# Designing a minibinder against a YlbF family regulator

The target was a YlbF family regulator from Chloroflexota.

Target sequence: MSNEQSTYRVGVAINSAVGDHAQVNNYFSAQAAGQDKAVAELRRLFEEVNERLAALDPADREMITPAVAQTTQAVAEIQQGDESEAKQSFLETRLKNLYNMAPDIGQVIITTLANPIAGVALTIQKIAQKAKSEVGLG

Starting binder: MNFEYPEGITEEERLEAERYAYEMYKIFDKDNKKHEGPYTEEESEKLIKFWVRKKQRELLAAR

Structure prediction before any mutation:
């Protein structure tokens, strides 16, 4: 149904946004109007994250870029259906660890994922909301 | 392991940054072992150095 296609399209957008990815085309049909907003929000998120990564000193970028990639990979896996307790715990820990490493990048990711406008799975939204509360973002 | 310290940082600030870095490393290592396996020696060194640099910047900014 449309939720399954929407979940796939959001998962594809997440996977394609960080680093060198496979030839994943994230041009989704305009017929998914709610999905257009979600894809646009996630694209804006990753454009901002990539801009912030590019502004880091090289040594910091070397450490923070993989942390971002691991976090986004966990989001994508949950979005595509892997909602195991282990994967949820991993995402929560990775969001908090990323915030500790790079608060500005972590804040942008956490707040965007916690907002329903991003259209990620409810499980991801709840995990991001918990991480937001625990790191003191509200 | 050899750390680089900014000019003017005191010995107490160096030790504080190192203690902080090893505490943060323990947290990250525990999580990584649970999900990805243990850090390599090179990954560990880079991570510890990252935390030392971050704490140094915070200590200097707090003066």
């Amino acid at each position: 149904m449309s939720n399954e296609q929407s979940t796939y399209r959001v998962g594809v957008a997440i996977n394609s946004a960080v680093g060198d990815h496979a030839q994943v085309n994230n041009y989704f049909s305009a017929q998914a109007a709610g999905q257009d907003k979600a894809v646009a929000e996630l694209r804006r998120l990753f454009e901002e994250v990539n801009e912030r990564l590019a502004a880091l000193d090289p040594a910091d970028r070397e450490m923070i870029t993989p942390a971002v990639a691991q976090t986004t990979q966990a989001v994508a896996e949950i979005q595509q259906g892997d909602e195991s307790e282990a994967k949820q715990s991993f995402l929560e820990t990775r969001l908090k660890n990323l915030y500790n490493m790079a608060p500005d990048i972590g804040q942008v990711i956490i707040t965007t994922l916690a907002n329903p406008i991003a259209g990620v799975a409810l499980t991801i939204q709840k995990i991001a909301q918990k991480a937001k509360s625990e790191v003191g973002l509200g | 392991m050899n750390f680089e310290y900014p000019e003017g940082i005191t010995e107490e600030e160096r030790l504080e940054a190192e203690r902080y870095a090893y505490e943060m490393y323990k947290i990250f290592d525990k999580d990584n072992k649970k999900h990805e396996g243990p850090y390599t020696e090179e990954e560990s060194e880079k991570l510890i150095k990252f935390w030392v640099r971050k704490k140094q910047r915070e200590l200097l900014a707090a003066r």

All structures and binding effects described here were predicted by computation, and none were measured.

## The binder's two helices

The first variant swapped F to S at position 28 and K to L at position 46, and was predicted to be damaging. In helix 1, F28 had packed against target N97 and M101, whereas serine only hydrogen-bonded to N97. In helix 2, leucine still touched target M63 but lost lysine's salt bridge to target E62. Small gains elsewhere apparently did not compensate.

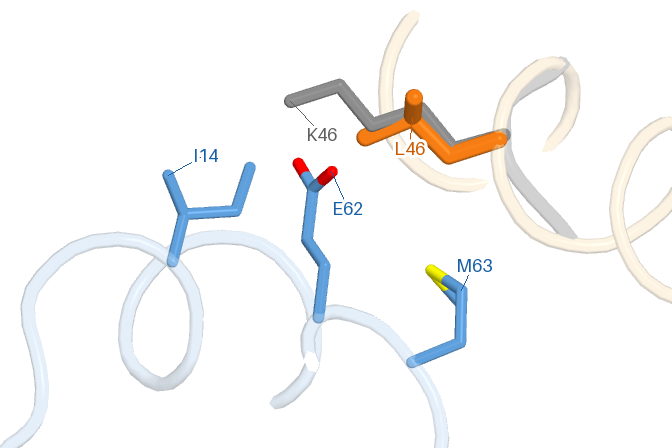
K to L at position 46, with the old side chain in gray, the new in orange, and target I14, E62 and M63 in blue. These views use one predicted model apiece and draw its polar contacts as dashes; the description keeps to bonds found in a majority of the models.

Swapping H to A at position 35 and R to L at position 57 was predicted to be severely damaging. H35 had rested on target F90, and R57 had formed a salt bridge with target D60. Alanine has little reach and leucine no charge, so either could have contributed. No reliable bound structure emerged.

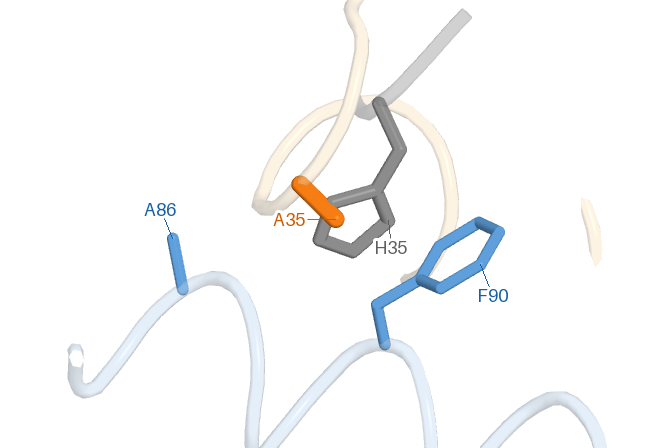
H to A at position 35, beside target A86 and F90.

## Around target D60, M63 and M101

The prediction for R to K at position 53 with R to Q at position 57 was damaging. Both arginines had paired with target D60. Lysine keeps the charge but lacks arginine's broad hydrogen-bonding group, and glutamine is neutral. The variant could not be placed confidently on the target.

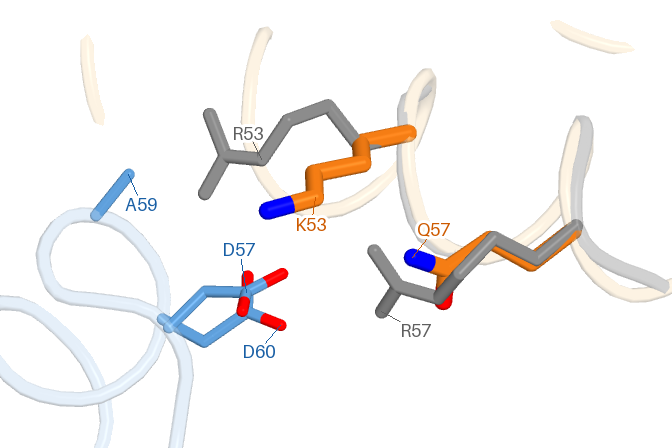
R to K at position 53 and R to Q at position 57, near target D57, A59 and D60.

Two swaps in helix 2, L to N at position 47 and F to S at position 50, were predicted to be severely damaging. L47 had touched target M63, while F50 lay against target D60, M63, I64 and M101. Small polar side chains probably could not cover this largely hydrophobic patch, and the binding arrangement became uncertain.

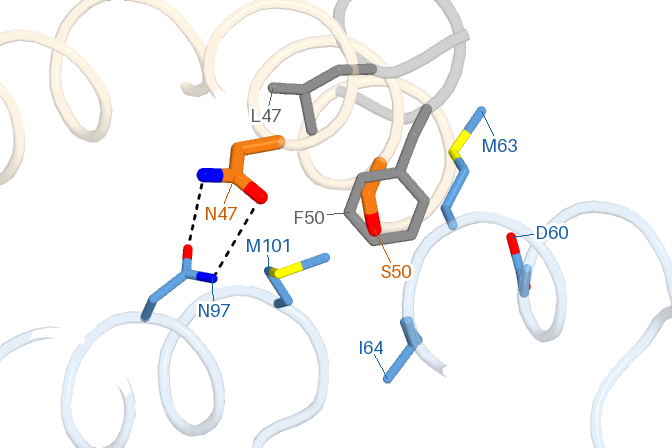
L to N at position 47 and F to S at position 50, with target D60, M63, I64, N97 and M101.

With F to Y at position 28 and R to Q at position 53, the predicted effect was severely damaging. Tyrosine added a hydroxyl to the ring that had met target N97 and M101, and glutamine removed a charge partner of target D60. Without a dependable model of the complex, the two effects could not be separated.

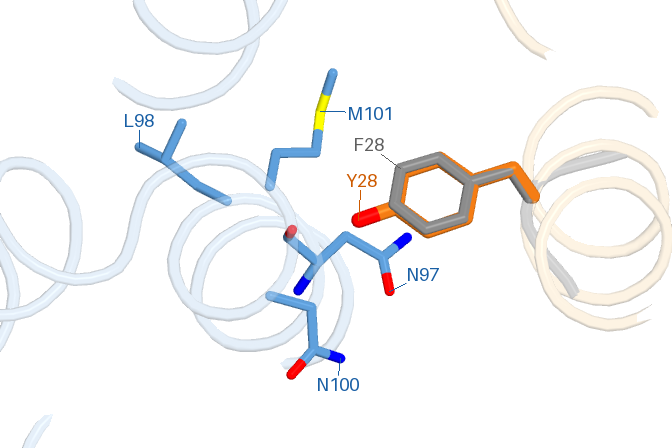
F to Y at position 28, near target N97, L98, N100 and M101.

Combining K to W at position 46 with R to T at position 57 was predicted to be severely damaging. The swaps removed the positive charges facing target E62 and D60, which plausibly explained why no convincing complex formed. The starting binder remained the best design so far.

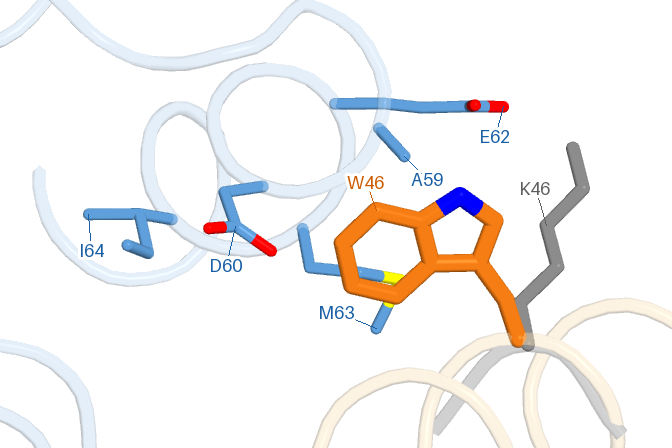
K to W at position 46, with target A59, D60, E62, M63 and I64.

## Around target N100 and F90

A variant with E to Q at position 43 and K to L at position 54 was predicted to be strongly advantageous. Position 43 had no steady target contact either way, and leucine, like lysine, only grazed target N100 and M101. Elsewhere, binder M24 gained contact with target N100 and binder D31 left target T93. These contacts hardly explained the gain, though shedding charge near the target's acidic and hydrophobic patches may have helped. Both swaps were carried forward.

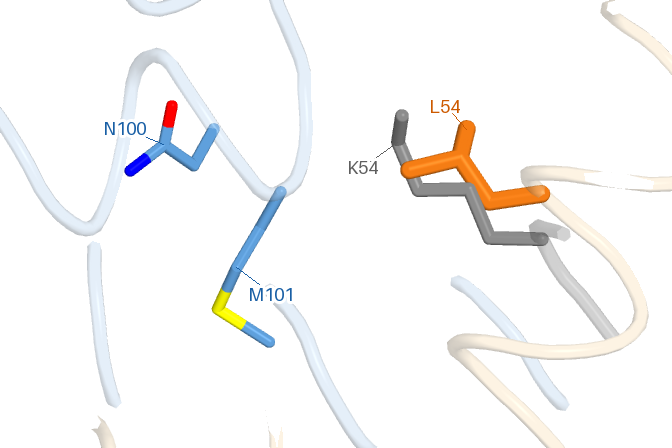
K to L at position 54, beside target N100 and M101.

Swapping H to N at position 35 and W to F at position 51 was predicted to be advantageous. Asparagine kept histidine's contact with target F90. Phenylalanine kept tryptophan's contact with target M101 but gave up N100, which binder F28 now reached. The smaller ring may have let the helices settle more closely. This became the best design so far.

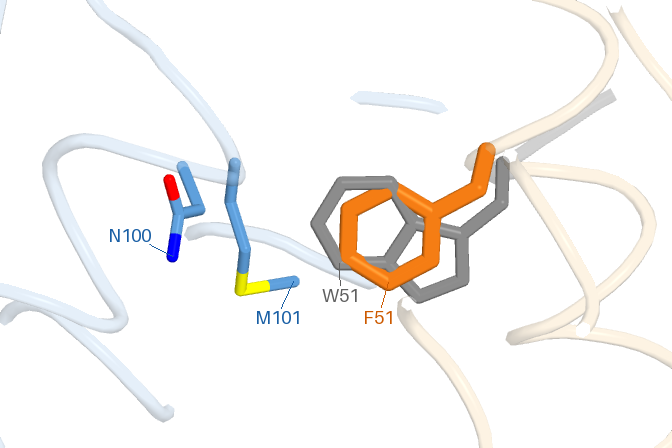
W to F at position 51, beside target N100 and M101.

The pairing of D to Y at position 31 and N to I at position 35 was predicted to be severely damaging. D31 had made a salt bridge with target R94 and a hydrogen bond with target N97, while tyrosine merely leaned on target T93. Isoleucine still touched target F90, so the lost polar links were the likelier cause.

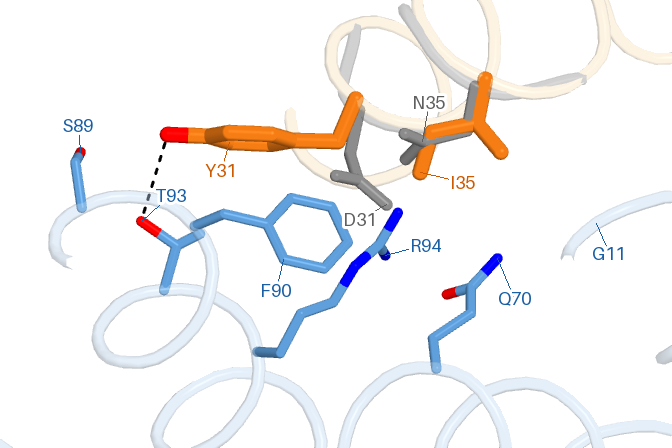
D to Y at position 31 and N to I at position 35, with target Q70, S89, F90, T93 and R94.

For P to Y at position 6 with E to F at position 36, the prediction was advantageous. Position 6, in a loop, made no steady target contact before or after. E36 had hydrogen-bonded to target Q70, whereas phenylalanine packed against Q70, F90 and R94. That broader contact suggested a cause, although neither swap was tried alone. Both entered the best design so far.

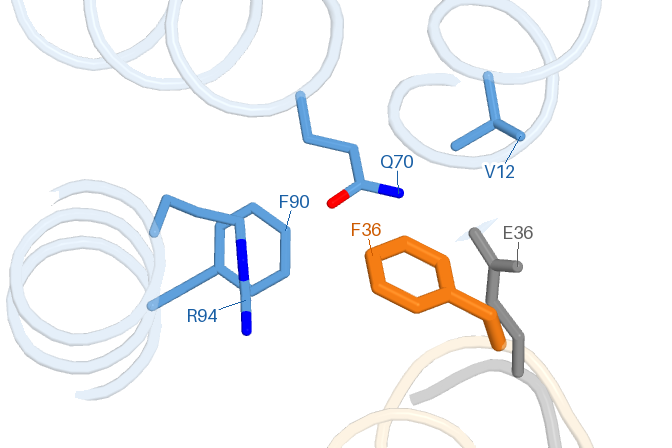
E to F at position 36, with target V12, Q70, F90 and R94.

Swapping M to Q at position 24 and P to A at position 38 was predicted to be tolerated, with little net change. Glutamine only brushed target N100, where methionine had packed, and binder F28 also lost that contact. Loop position 38 stayed clear of the target. Packing on N100 thus seemed dispensable, but the swaps were not kept.

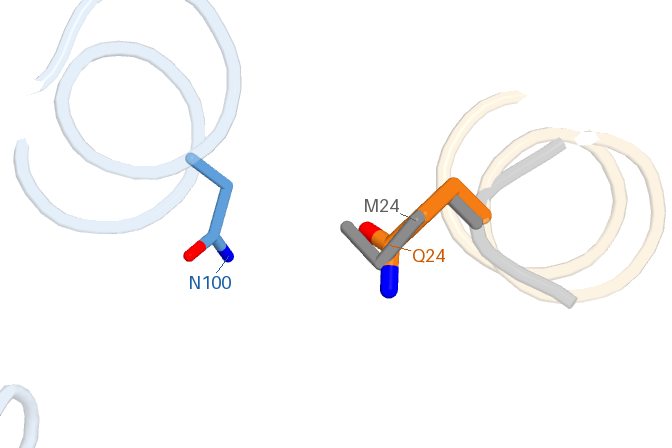
M to Q at position 24, beside target N100.

## Around target R94, N97 and D60

A variant carrying D to N at position 31 and R to L at position 57 was predicted to be severely damaging. Asparagine resembles aspartate in shape but cannot form its salt bridge with target R94, and leucine cannot pair with target D60. With a charge gone from each helix, no trustworthy placement was found.

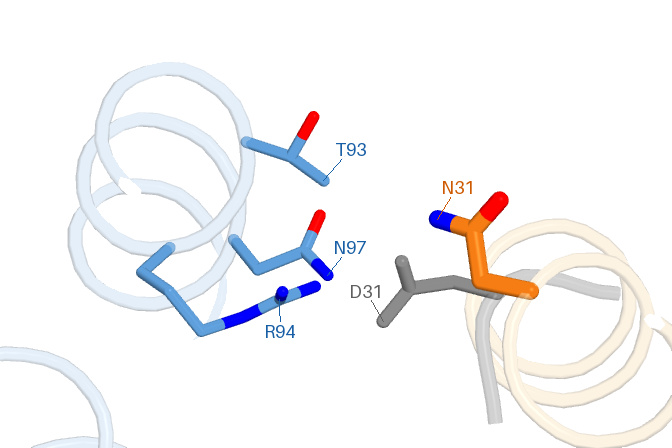
D to N at position 31, near target T93, R94 and N97.

The predicted effect of F to L at position 28 with F to Y at position 51 was severely damaging. Leucine retained target N97 but lost N100 and M101. Tyrosine stayed on M101 and added a hydrogen bond to N97. The binder shifted, and its M24, D31 and L54 each lost a contact, suggesting that the new bond came at the expense of the wider fit.

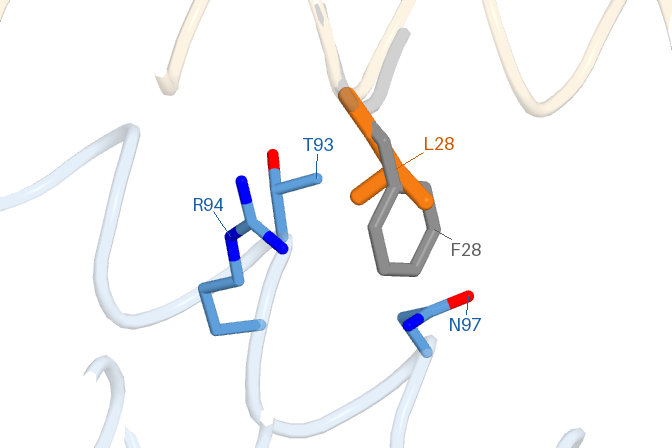
F to L at position 28, with target T93, R94 and N97.

Together, N to G at position 35 and R to Q at position 53 were predicted to be severely damaging. Glycine lost asparagine's contact with target F90, and glutamine made no lasting replacement for the salt bridge to target D60. Glycine may also have loosened helix 1, despite binder D31 regaining target T93.

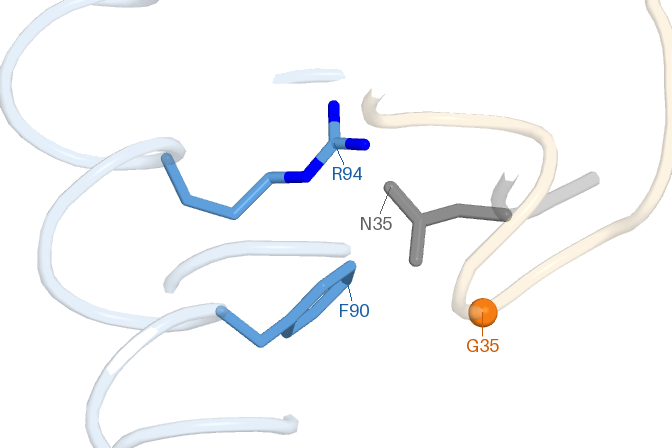
N to G at position 35, beside target F90 and R94.

Swapping M to Q at position 24 and D to Y at position 31 was predicted to be severely damaging, and left the complex poorly defined. The same glutamine, facing target N100, had been tolerated earlier. Suspicion therefore fell on replacing D31, the partner of target R94 and N97.

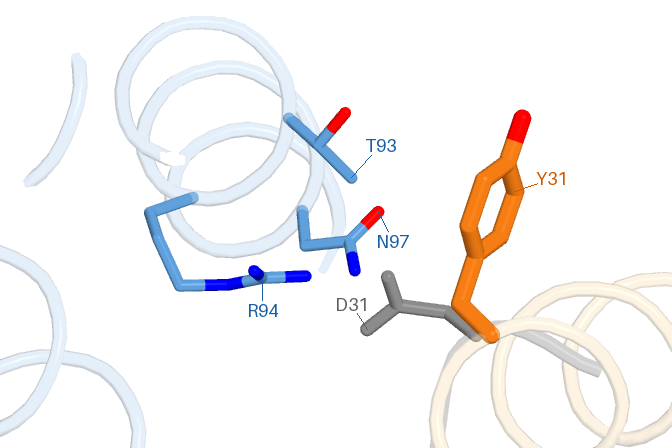
D to Y at position 31, near target T93, R94 and N97.

## The side chains facing target M101

The combination of F to I at position 50 and L to W at position 54 was predicted to be severely damaging. Both original residues had packed on target M101, with F50 also covering target D60, M63 and I64. Isoleucine may have underfilled its site, or tryptophan crowded its own, but the model was too uncertain to tell.

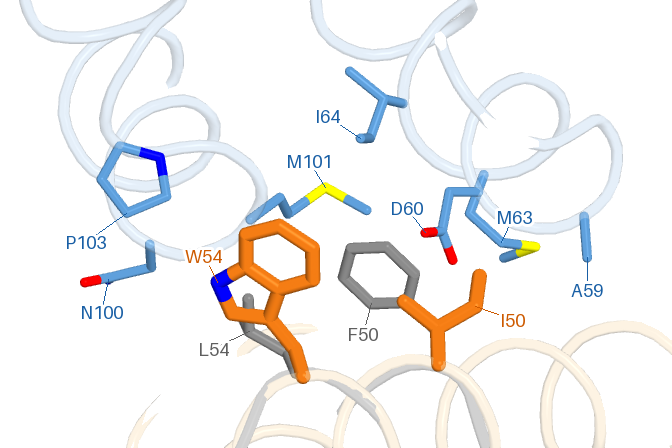
F to I at position 50 and L to W at position 54, with target D60, M63, I64, M101 and P103.

With Q to F at position 43 and L to F at position 54, the prediction was severely damaging. F43 packed on target M63, which glutamine had only skimmed, and F54 reached beyond target M101 to P103. Binder N35 traded target F90 for hydrogen bonds to S89 and T93, while binder D31 lost both target R94 and N97. Added bulk on helix 2 seemed to have displaced helix 1.

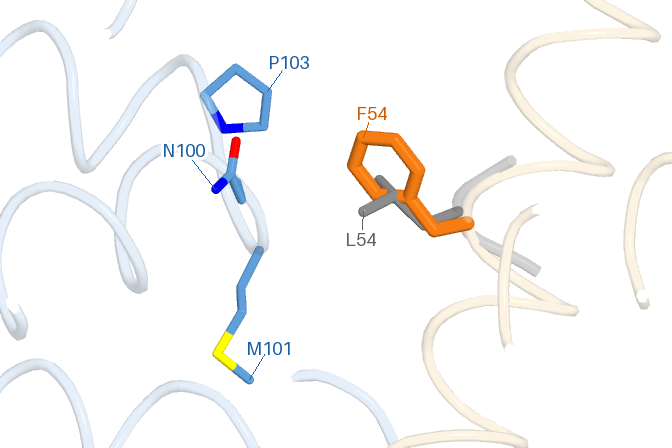
L to F at position 54, with target N100, M101 and P103.

Swapping F to Y at both positions 28 and 36 was predicted to be tolerated, leaving the best design so far unchanged. Y28 kept target N97 and M101 and hydrogen-bonded to the N97 backbone, but lost N100. Y36 kept target Q70 and F90 but lost R94, and binder D31 lost its bond to target N97. Tolerance of Y28 hinted that losing R53 had driven the earlier result for that pair, albeit in a different background.

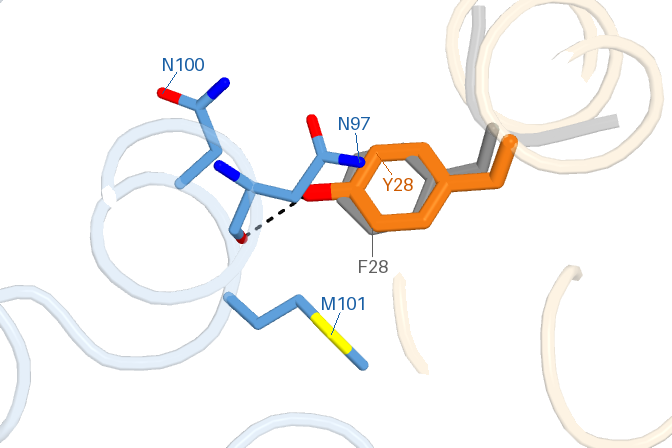
F to Y at position 28, with target N97, N100 and M101.

A variant with K to A at position 46 and F to W at position 50 was predicted to be damaging. Alanine lost the salt bridge to target E62 and scarcely reached target M63. Tryptophan still covered target D60, M63 and I64, but exchanged packing on M101 for a hydrogen bond to its backbone. Either loss could have mattered.

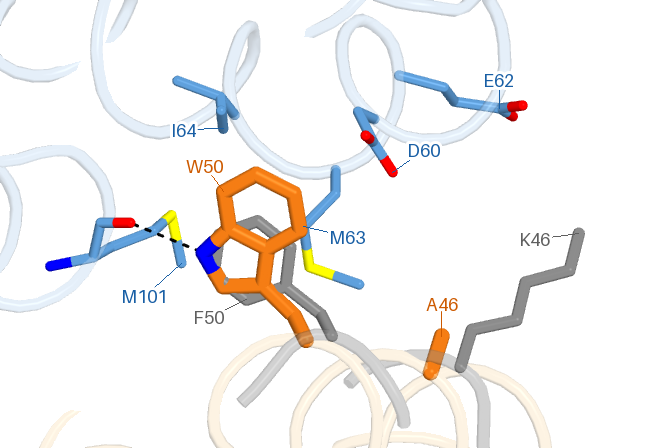
K to A at position 46 and F to W at position 50, with target D60, E62, M63, I64 and M101.

## The whole interface

The best design overall carried Y6, N35, F36, Q43, F51 and L54. It was predicted to be strongly advantageous relative to the start, with a confidently modelled interface.

Final binder: MNFEYYEGITEEERLEAERYAYEMYKIFDKDNKKNFGPYTEEQSEKLIKFFVRLKQRELLAAR

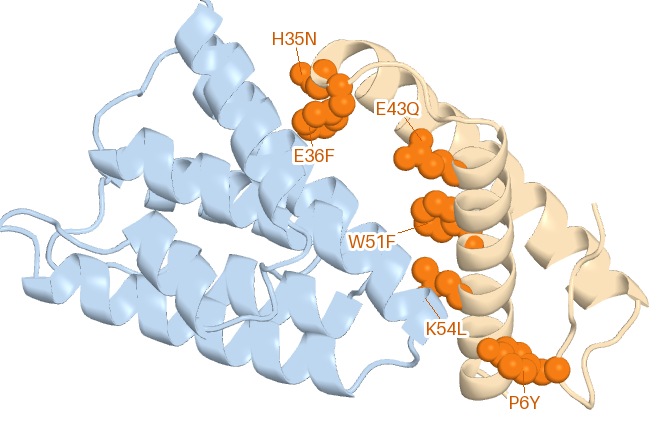
The final complex, with the target in pale blue, the binder in pale orange, and side chains that differ from the start as orange spheres.

Since swaps came in pairs, single-position preferences remained inferences. The predictions favored a hydrophobic center: binder F50 and L47 over target M63, and binder F28, F50, F51 and L54 around target M101. At binder positions 28 and 36, either phenylalanine or tyrosine fitted, with the latter position packing on target Q70 and F90 alongside binder N35.

Around that center, the predictions favored complementary charges: binder D31 for target R94, binder K46 for target E62, and binder R53 and R57 for target D60. Every variant that replaced one of these was predicted to be damaging. They also favored avoiding small or polar residues in the center, alanine or glycine at position 35, and large rings at position 54, where extra packing appeared to cost more than it gained.